# Reading a Greasy Loop and a Strand Edge: Substitutions in a Minibinder

This target poses a mixed chemical problem. Part of the site is a loop rich in hydrophobic side chains, which favors greasy partners. Beside it lies the edge of a strand whose backbone can pair with another strand, and around both sit acidic and polar residues that offer charge pairing and hydrogen bonds. A binder has to satisfy all three without letting one spoil another.

The target is an HhH-GPD domain-containing protein from Bacteria, a member of a family best known for DNA repair enzymes. The binder is a 66-residue minibinder. Structures and outcomes alike are computed, not measured: the effect of each sequence change is inferred from how a structure prediction model rates the interface.

Target sequence: MQIEWKVDSNDIRKIKDFIDQLKNNPFVQDREKRNLGGNCFEITKENVWRVLVGCLLTTQQRSGPESNVSRLLQTNPFLLSYETCRSEHDVEGFSLKTLSDFGGIRRTNSIAKEINANLSRLEKGLWTDLLTRLKQLDKNTSPDLEREAADFIDNRLQGFGPKQSRNFLQWLGLTRYEIPIDSRITKWLNKFGFPLVLSAGALGDKNYYQFVSDGIQQLCSASDIYPCILDAAIFASFDGDSWTTDNVGY

Starting binder sequence: PTTITFTPRADGVIITIDLDLTGYPTLEERAEASIRAARAALSAAEEIERRLGLDVTIIVQGREAR

Structure prediction before any mutation:
Amino acid sequence: MQIEWKVDSNDIRKIKDFIDQLKNNPFVQDREKRNLGGNCFEITKENVWRVLVGCLLTTQQRSGPESNVSRLLQTNPFLLSYETCRSEHDVEGFSLKTLSDFGGIRRTNSIAKEINANLSRLEKGLWTDLLTRLKQLDKNTSPDLEREAADFIDNRLQGFGPKQSRNFLQWLGLTRYEIPIDSRITKWLNKFGFPLVLSAGALGDKNYYQFVSDGIQQLCSASDIYPCILDAAIFASFDGDSWTTDNVGY
Amino acid sequence: PTTITFTPRADGVIITIDLDLTGYPTLEERAEASIRAARAALSAAEEIERRLGLDVTIIVQGREAR
Repeated sequence: MQIEWKVDSNDIRKIKDFIDQLKNNPFVQDREKRNLGGNCFEITKENVWRVLVGCLLTTQQRSGPESNVSRLLQTNPFLLSYETCRSEHDVEGFSLKTLSDFGGIRRTNSIAKEINANLSRLEKGLWTDLLTRLKQLDKNTSPDLEREAADFIDNRLQGFGPKQSRNFLQWLGLTRYEIPIDSRITKWLNKFGFPLVLSAGALGDKNYYQFVSDGIQQLCSASDIYPCILDAAIFASFDGDSWTTDNVGY
Repeated sequence: PTTITFTPRADGVIITIDLDLTGYPTLEERAEASIRAARAALSAAEEIERRLGLDVTIIVQGREAR
């Protein structure tokens, strides 16, 4: 199923003006380089695992550049790296202790369970399927291939719904069309004039999520804008944080 | 009132939502009414696709009818 949005010349002018105002923002420039310019992450177990854990950490908690989540993700070596986690006898217990000791991280019990469950799934054969799909997407992407990859992630990784599955792919630089939709995007679309009045609370429903995503892609296609750029611009327009080229990469 | 109509095509079905948000003064109330309409149309679309193998297009009208 799909939405039909009749995007007119006024809509196109409005979105182009919006993007022009934000084109020099470091967050938007990073998105352009990573997702359009081919500067995506190398598809390795370490890089993929780091992004997987990052997605779990950013669920339902603050993740701006000075957040506790951001500080944890910037630890060197990464406290919850793939090599560290796979070497632990009790991954759930280790993860819980690491998150608790770091401080200021919410949902530590849930995140620790998700880390353990996902590591188990990956080590029991999912790595091969996941890496093969990610490398295929890295070579050649389209709206349909991105959605299929997002559905694969959603169905196989614990803690990954429609939004975080797309956040995962976008963070790796693998997507242009399928974006992580949240309350910022629904608020922006409501103000912009999306055909329905949207609610972020309904985005957990896969059909509703995909319906909204289809509408975004129609607006962007009509306007010669990539959805990944619109996502970054919307995020930047709501964000009061001081992003730099050094801290926009997660 | 909000209405949902079904229009058969040779290769699919069009579901048209004629959205009527009169009587919903707040954004939250308008969003809730829109969600009810969208969920009804999406549920119907899923059933049509599953049972009949037909493609479904959803058209929304009436939001700017003021």

On the target, the greasy loop runs through F194, P195, L196, V197 and L198. The strand is Q2 to W5, just after M1. Helical residues A202, Y208 and F211 add more nonpolar surface, while D11 and N207 are polar, as is the loop residue D205. The binder meets this site mainly with its first helix and its third strand. In the starting model, helix residue L42 lies against the target's M1, N207, Y208 and F211, and strand residues V56 and I58 pair with the target's strand through their backbones.

Each mutant below is compared with the baseline, meaning the best design so far. Try to guess each answer before reading it.

## 1. P1M+I35F+E64T

Q: Substitutions fall at the binder's first residue, in the middle of helix 1 and in a loop near the end of the chain. What do they do together?

A: This mutant is predicted to bind much better, and all three substitutions enter the baseline. I35 touches the target's S199 and A202. F35 gives up S199 but keeps A202 and reaches D205 and Y208. Binder positions 1 and 64 have no steady target contact before or after. Elsewhere, L21 and R30 now meet V197, and A38 meets F211. The larger aromatic side chain at 35 probably helps by covering more of the target, though the three substitutions are not tested apart.

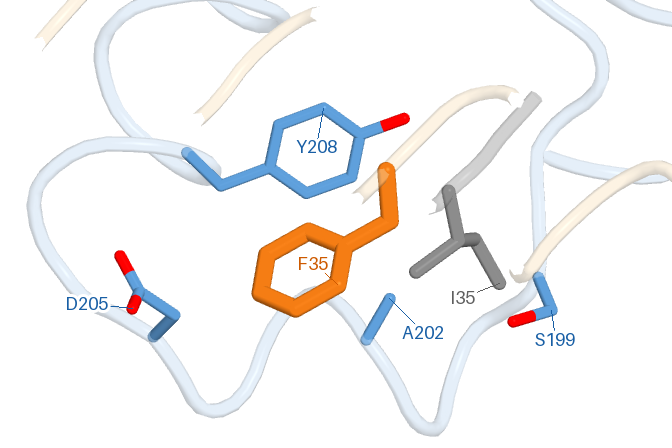
Close-up of I35F with the target's S199, A202, D205 and Y208; the old side chain is gray, the new one orange and the target's residues blue. These views use one predicted model apiece and draw its polar contacts as dashes; some don't hold up in repeat predictions, and the text doesn't count them.

## 2. R39K+L42N+R63E

Q: Two substitutions sit in helix 1 and one in the loop after strand 3. How does the mutant compare?

A: It is expected to be a far weaker binder, so the baseline stands. In the baseline, R39 forms a salt bridge with the target's D205, L42 rests against M1, N207 and F211, and R63 has no steady contact. The mutant's complex is not modelled reliably, so its new contacts cannot be read. One likely factor is N42, a smaller, polar side chain where a greasy one had met M1 and F211. K39 keeps the positive charge, and the share of each substitution is unknown.

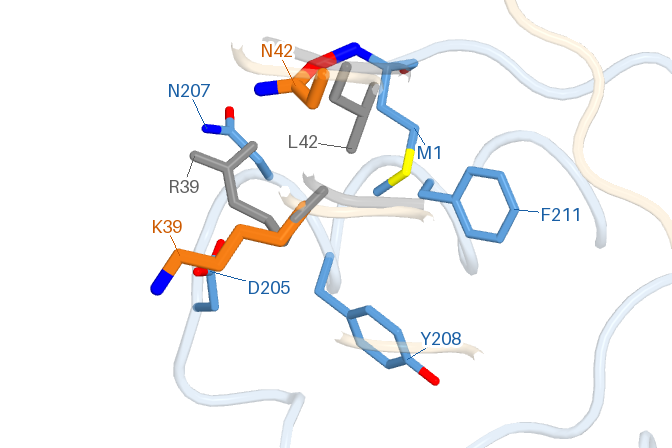
Close-up of L42N and R39K with the target's M1, D205, N207, Y208 and F211.

## 3. A31I+F35Y+R39D

Q: Three helix 1 positions change: one gains bulk, one gains a hydroxyl and one swaps positive charge for negative. What is the result?

A: The predicted effect is strongly negative, and the baseline is unchanged. Before the change, A31 lies on the target's V197 and S199, F35 on A202, D205 and Y208, and R39 pairs with D205. Afterwards the model finds no dependable placement for the binder. The clearest suspect is D39, since it would set a negative charge near the target's own negative D205. That is an inference, because A31I and F35Y came along with it.

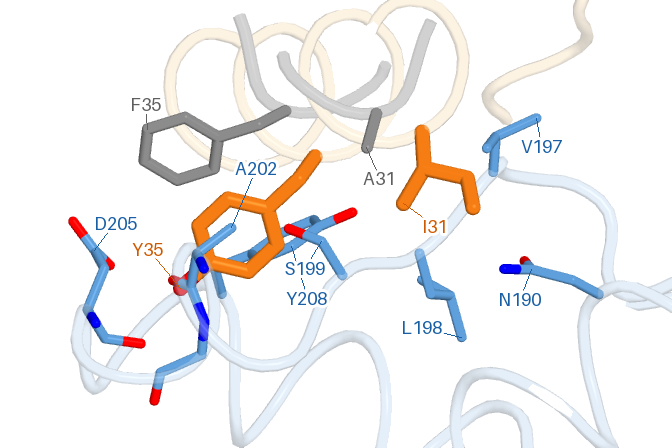
Close-up of F35Y and A31I, laid onto the earlier design's pose, with the target's N190, V197, L198, S199, A202, L203, D205 and Y208.

## 4. A31L+A38F

Q: Two small alanines on helix 1 become large hydrophobic residues. Does the extra surface pay?

A: This mutant is predicted to bind much worse and is not carried forward. The substituted positions lose nothing: L31 keeps V197 and S199 and adds L198, while F38 keeps Y208 and F211. V60 also gains a backbone hydrogen bond with the target's E4, and T64 gains contact with L196. The losses fall on neighbors. F35 no longer touches D205, L42 leaves F211, and E46 loses its hydrogen bond to N207. Perhaps the added bulk displaces side chains that already fitted, but the pair cannot be separated.

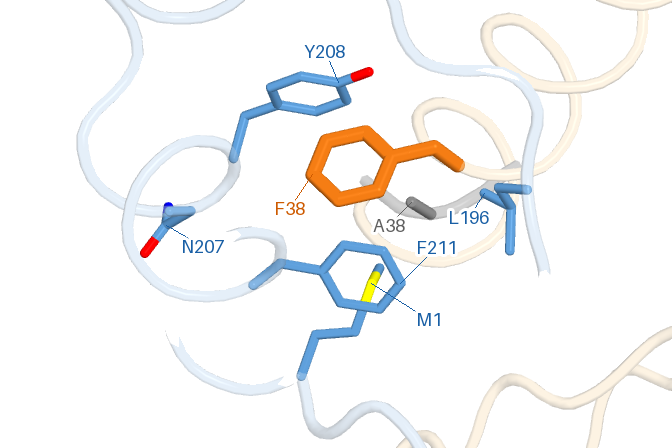
Close-up of A38F with the target's M1, L196, N207, Y208 and F211.

## 5. L21I+A45V

Q: One substitution reshapes a loop side chain without changing its size, and the other slightly enlarges a helix 1 residue. Do such mild changes matter?

A: They are predicted to diminish binding greatly, and the baseline holds. L21 rests on the target's V197, whereas I21 only grazes it. V45 still meets M1, as A45 does. E46 also loses its hydrogen bond to N207. These modest differences do not fully explain so large a drop, and neither substitution can be singled out.

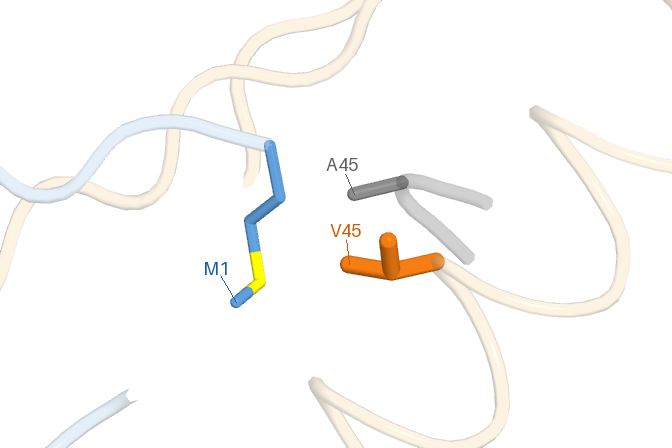
Close-up of A45V with the target's M1.

## 6. F35Y+A38V+R66E

Q: Helix 1 receives a hydroxyl at 35 and a little bulk at 38, while the binder's last residue switches charge. Which way does the prediction move?

A: It hardly moves: the predicted effect is neutral, and the baseline is retained. Y35 keeps A202, D205 and Y208 and adds a hydrogen bond to D205. V38 keeps Y208 and F211 and adds L196. R66 had only brushed G193, and E66 has no steady contact. L27 gains V197, but S34 stops resting on V197, I59 leaves E4, and E46 loses its bond to N207. Gains and losses may simply offset each other. Since the E46 bond vanishes here at no predicted cost, it is probably not decisive.

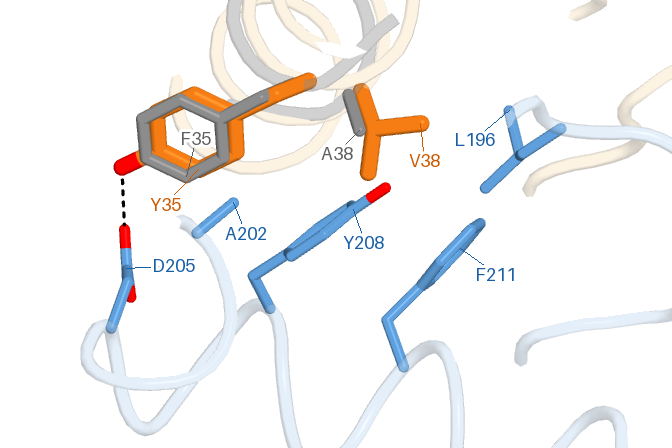
Close-up of F35Y and A38V with the target's L196, A202, D205, Y208 and F211.

## 7. L27A+R30K+V56F

Q: Two substitutions lie near the start of helix 1, and a third puts an aromatic ring in strand 3. How does the mutant fare?

A: It is expected to be a much weaker binder, leaving the baseline as it was. Originally L27 lightly touches the target's N190 and V197, R30 lies on V197, and V56 shares a backbone hydrogen bond with Q2. The mutant has no trustworthy modelled pose. R30K looks the mildest on paper because it preserves the positive charge, but the contacts do not show which substitution is responsible.

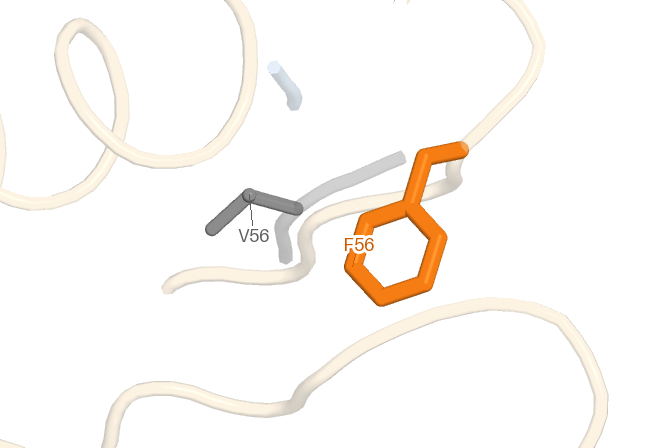
Close-up of V56F, laid onto the earlier design's pose, with no target residue close enough to be drawn.

## 8. R39Y+L42R

Q: In helix 1, a charged residue becomes aromatic while a greasy one becomes charged. What follows?

A: A large drop in binding is predicted, and neither substitution is kept. Y39 has no steady target contact, so the salt bridge between R39 and D205 is gone. R42 still meets M1, N207 and F211, and its side chain adds a hydrogen bond to the backbone of N207. E46 loses its own bond to N207. Tyrosine has no positive charge to offer D205, which is a plausible reason for the drop, although L42R may contribute.

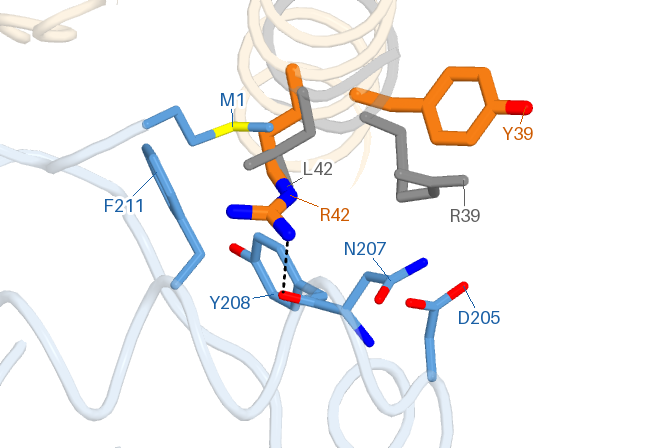
Close-up of L42R and R39Y with the target's M1, D205, N207, Y208 and F211.

## 9. L27I+S34A+L42V

Q: Three helix 1 side chains change, each to one of similar or smaller size. Is the interface indifferent?

A: No, the mutant is predicted to bind far worse, and the baseline remains. L27 makes only light contact with N190 and V197. S34 touches L196 and V197, and its side chain hydrogen-bonds to the backbone of V197. L42 covers M1, N207 and F211. The new complex is too uncertain to read. Alanine cannot replace the serine's side-chain hydrogen bond, which may be part of the problem, but three substitutions share the result.

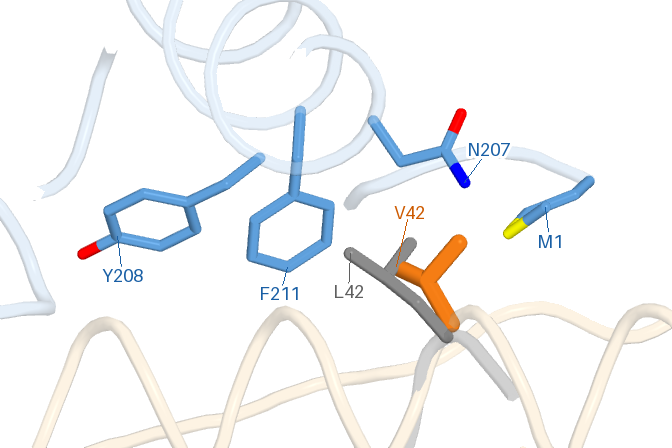
Close-up of L42V, laid onto the earlier design's pose, with the target's M1, N207, Y208 and F211.

## 10. A38F+E49S+R66N

Q: Phenylalanine enters at 38, the acidic residue near the end of helix 1 becomes serine, and the last residue becomes asparagine. Better or worse?

A: Worse, by a clear margin, according to the prediction; the baseline does not change. F38 meets Y208 and F211 as A38 does, and adds N207. E49 touches the target's M1 and hydrogen-bonds to its backbone, but S49 has no steady contact. N66 skims N190 and K191 instead of G193, and R63 gains G193. L42 loses F211, and E46 loses N207. The shorter, uncharged S49 probably costs something at M1, though its effect is not isolated.

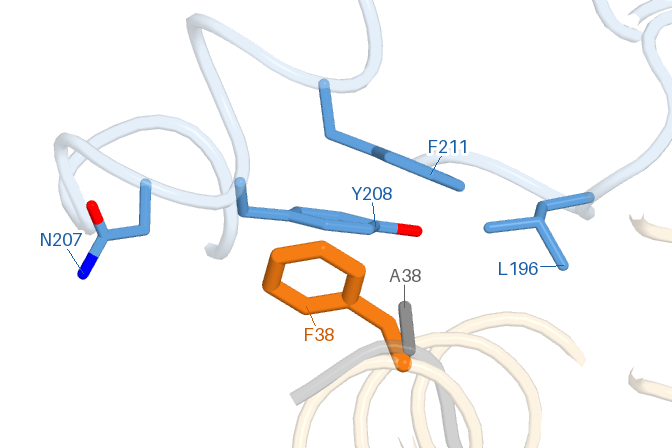
Close-up of A38F with the target's L196, N207, Y208 and F211.

## 11. S34M+R63W

Q: A small polar helix residue becomes long and greasy, and a loop arginine becomes tryptophan. What is predicted?

A: The predicted effect is strongly negative, so the baseline carries on. S34 lies against L196 and V197 and hydrogen-bonds to the backbone of V197 through its side chain, while R63 has no steady contact. No reliable arrangement emerges for the mutant. Methionine is bulkier and lacks the hydroxyl group that serine uses, a likely handicap, but R63W may also play a part.

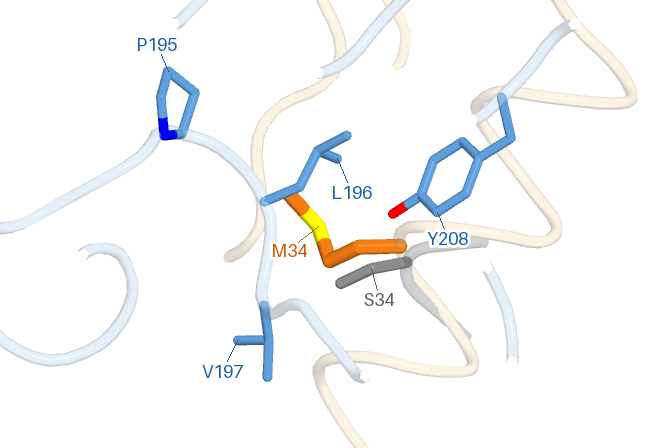
Close-up of S34M, laid onto the earlier design's pose, with the target's P195, L196, V197 and Y208.

## 12. F35L+V56I

Q: The ring at 35 gives way to a branched chain, and a strand 3 valine grows slightly. Is greasiness alone enough?

A: Apparently not: the mutant is expected to be a far weaker binder, and the baseline stays. L35 keeps A202 and Y208 but loses D205. I56 keeps the backbone hydrogen bond with Q2 and even gains M1. Away from these sites, L21, R30 and A31 all lose V197. Leucine has no aromatic ring and covers less of the target, which may matter here, but V56I is not ruled out.

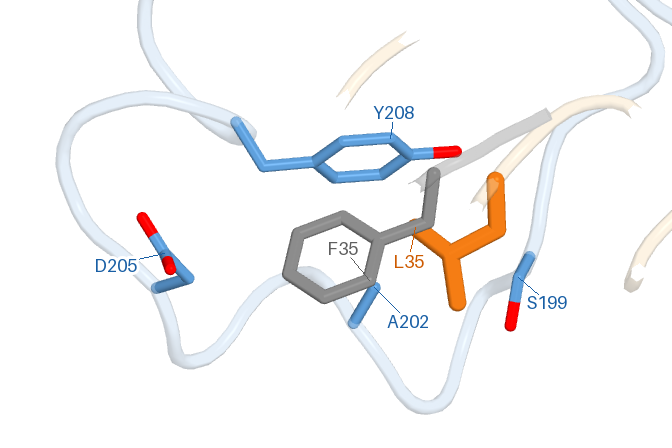
Close-up of F35L with the target's S199, A202, D205 and Y208.

## 13. L19F+R30K

Q: A loop leucine becomes phenylalanine, and a helix 1 arginine becomes lysine. What does the pair do?

A: It is predicted to bind better, a plain gain, and both substitutions join the baseline. L19 touches L196, while F19 touches P195 as well. K30 still lies on V197, as R30 does. L21 gains L196, L27 gains V197, and I58 gains I3. In exchange, S34 no longer rests on V197, I58 leaves F211, and I59 leaves E4. The larger ring at 19 probably suits the greasy loop, although R30K could share the credit.

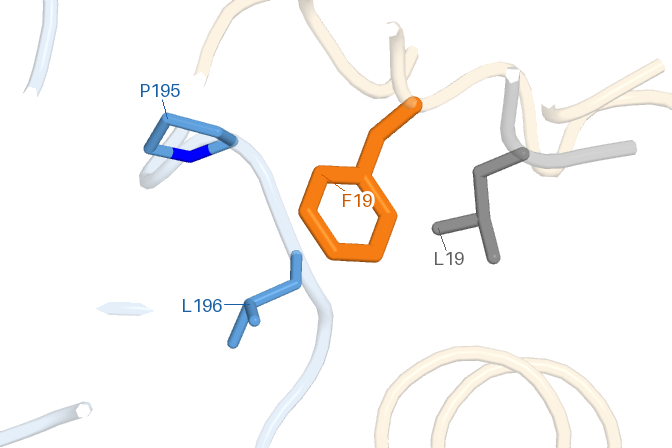
Close-up of L19F with the target's P195 and L196.

## 14. F19L+F35A

Q: Both positions now hold phenylalanine. What if 19 returns to leucine and 35 shrinks to alanine?

A: Binding is predicted to diminish greatly, and the baseline keeps both rings. L19 retains L196 but loses P195. A35 retains only Y208, losing A202 and D205. L21 also leaves L196, and both L27 and K30 leave V197. S34 gains V197, L42 gains Y208 and I58 gains F211, without making up the difference. Alanine is simply too small to cover what F35 covers, a likely cause, with F19L perhaps adding to the loss.

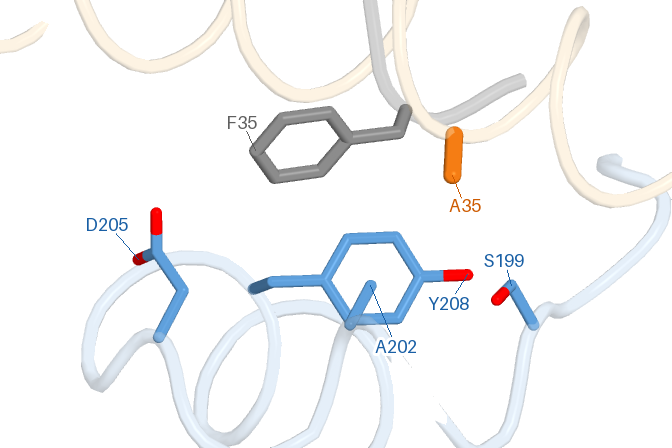
Close-up of F35A with the target's S199, A202, D205 and Y208.

## 15. V56L+I58T+R66Y

Q: Two strand 3 side chains and the binder's last residue change. How does the strand edge respond?

A: The mutant is predicted to bind much worse and is set aside. V56 pairs with Q2 through its backbone. I58 pairs with Q2 and E4 in the same way, while its side chain lies on M1 and I3. R66 only grazes N190 and V197. The model cannot place the altered binder with confidence. T58 is smaller and more polar than isoleucine, so it probably suits M1 and I3 less well, but the other two substitutions cloud the verdict.

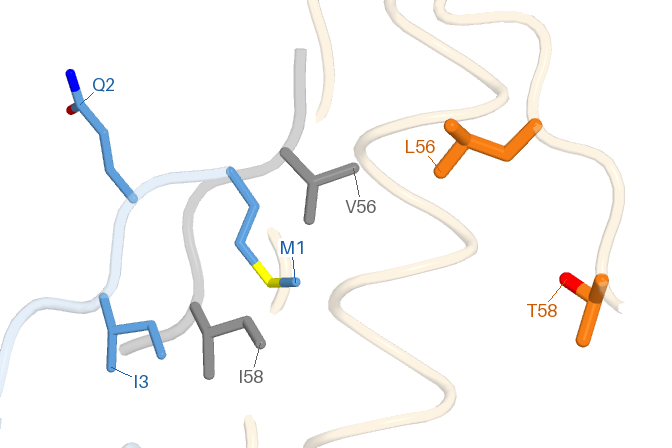
Close-up of I58T and V56L, laid onto the earlier design's pose, with the target's M1, Q2 and I3.

## 16. I58K+T64N

Q: Strand 3 receives a positive charge at 58, and the nearby loop takes asparagine at 64. What is the outcome?

A: The predicted effect is again strongly negative, and the baseline is kept. I58 has the contacts with M1, I3, Q2 and E4 described above, and T64 lightly touches F194 to V197. The mutant's pose is unreliable. A charged lysine is a poor match for the nonpolar surroundings of M1 and I3, which probably hurts, though T64N is not cleared.

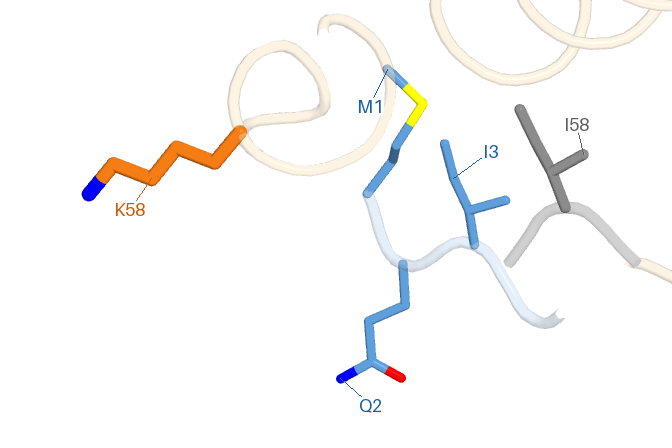
Close-up of I58K, laid onto the earlier design's pose, with the target's M1, Q2 and I3.

## The best design and what this target wants

The overall best is the baseline set by mutant 13. It differs from the start by P1M, L19F, R30K, I35F and E64T, and is predicted to bind far better than the start.

Final binder sequence: MTTITFTPRADGVIITIDFDLTGYPTLEEKAEASFRAARAALSAAEEIERRLGLDVTIIVQGRTAR

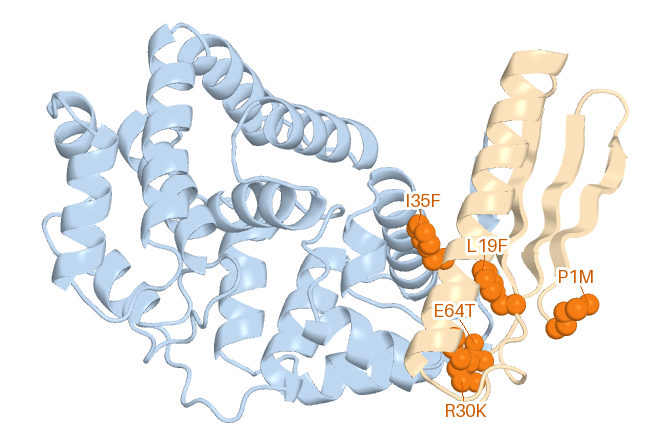
The whole final complex, with the target in pale blue, the binder in pale orange and the side chains that differ from the start as orange spheres.

The predictions favor aromatic side chains at binder positions 19 and 35. F19 covers the target's P195 and L196, and F35 covers A202, D205 and Y208. Tyrosine at 35 is tolerated in one mutant, while leucine and alanine there appear only in much weaker ones.

Helix 1 seems to want leucine at 42, against M1 and F211, and a positive charge at 39, facing D205. Arginine is the safe choice at 39, since lysine was tried only alongside other changes. S34 and E49 are best kept for their side-chain hydrogen bonds to the backbones of V197 and M1. Position 38 accepts valine in a neutral mutant, but phenylalanine appears only in weaker ones. At 30, lysine occurs in both a better and a far worse mutant, so its own effect is open.

On strand 3, the predictions favor leaving V56 in place and keeping 58 greasy, so that the backbones pair with the target's strand while I58 covers M1 and I3. In the final model, R63 also forms salt bridges with D8 and D11, which favors a positive charge there.

What to avoid, then, is polarity or charge at 42 and 58, negative charge at 39, and extra bulk where small helix residues already fit. Every mutant combined several substitutions, so these are leads to test one at a time, not settled rules.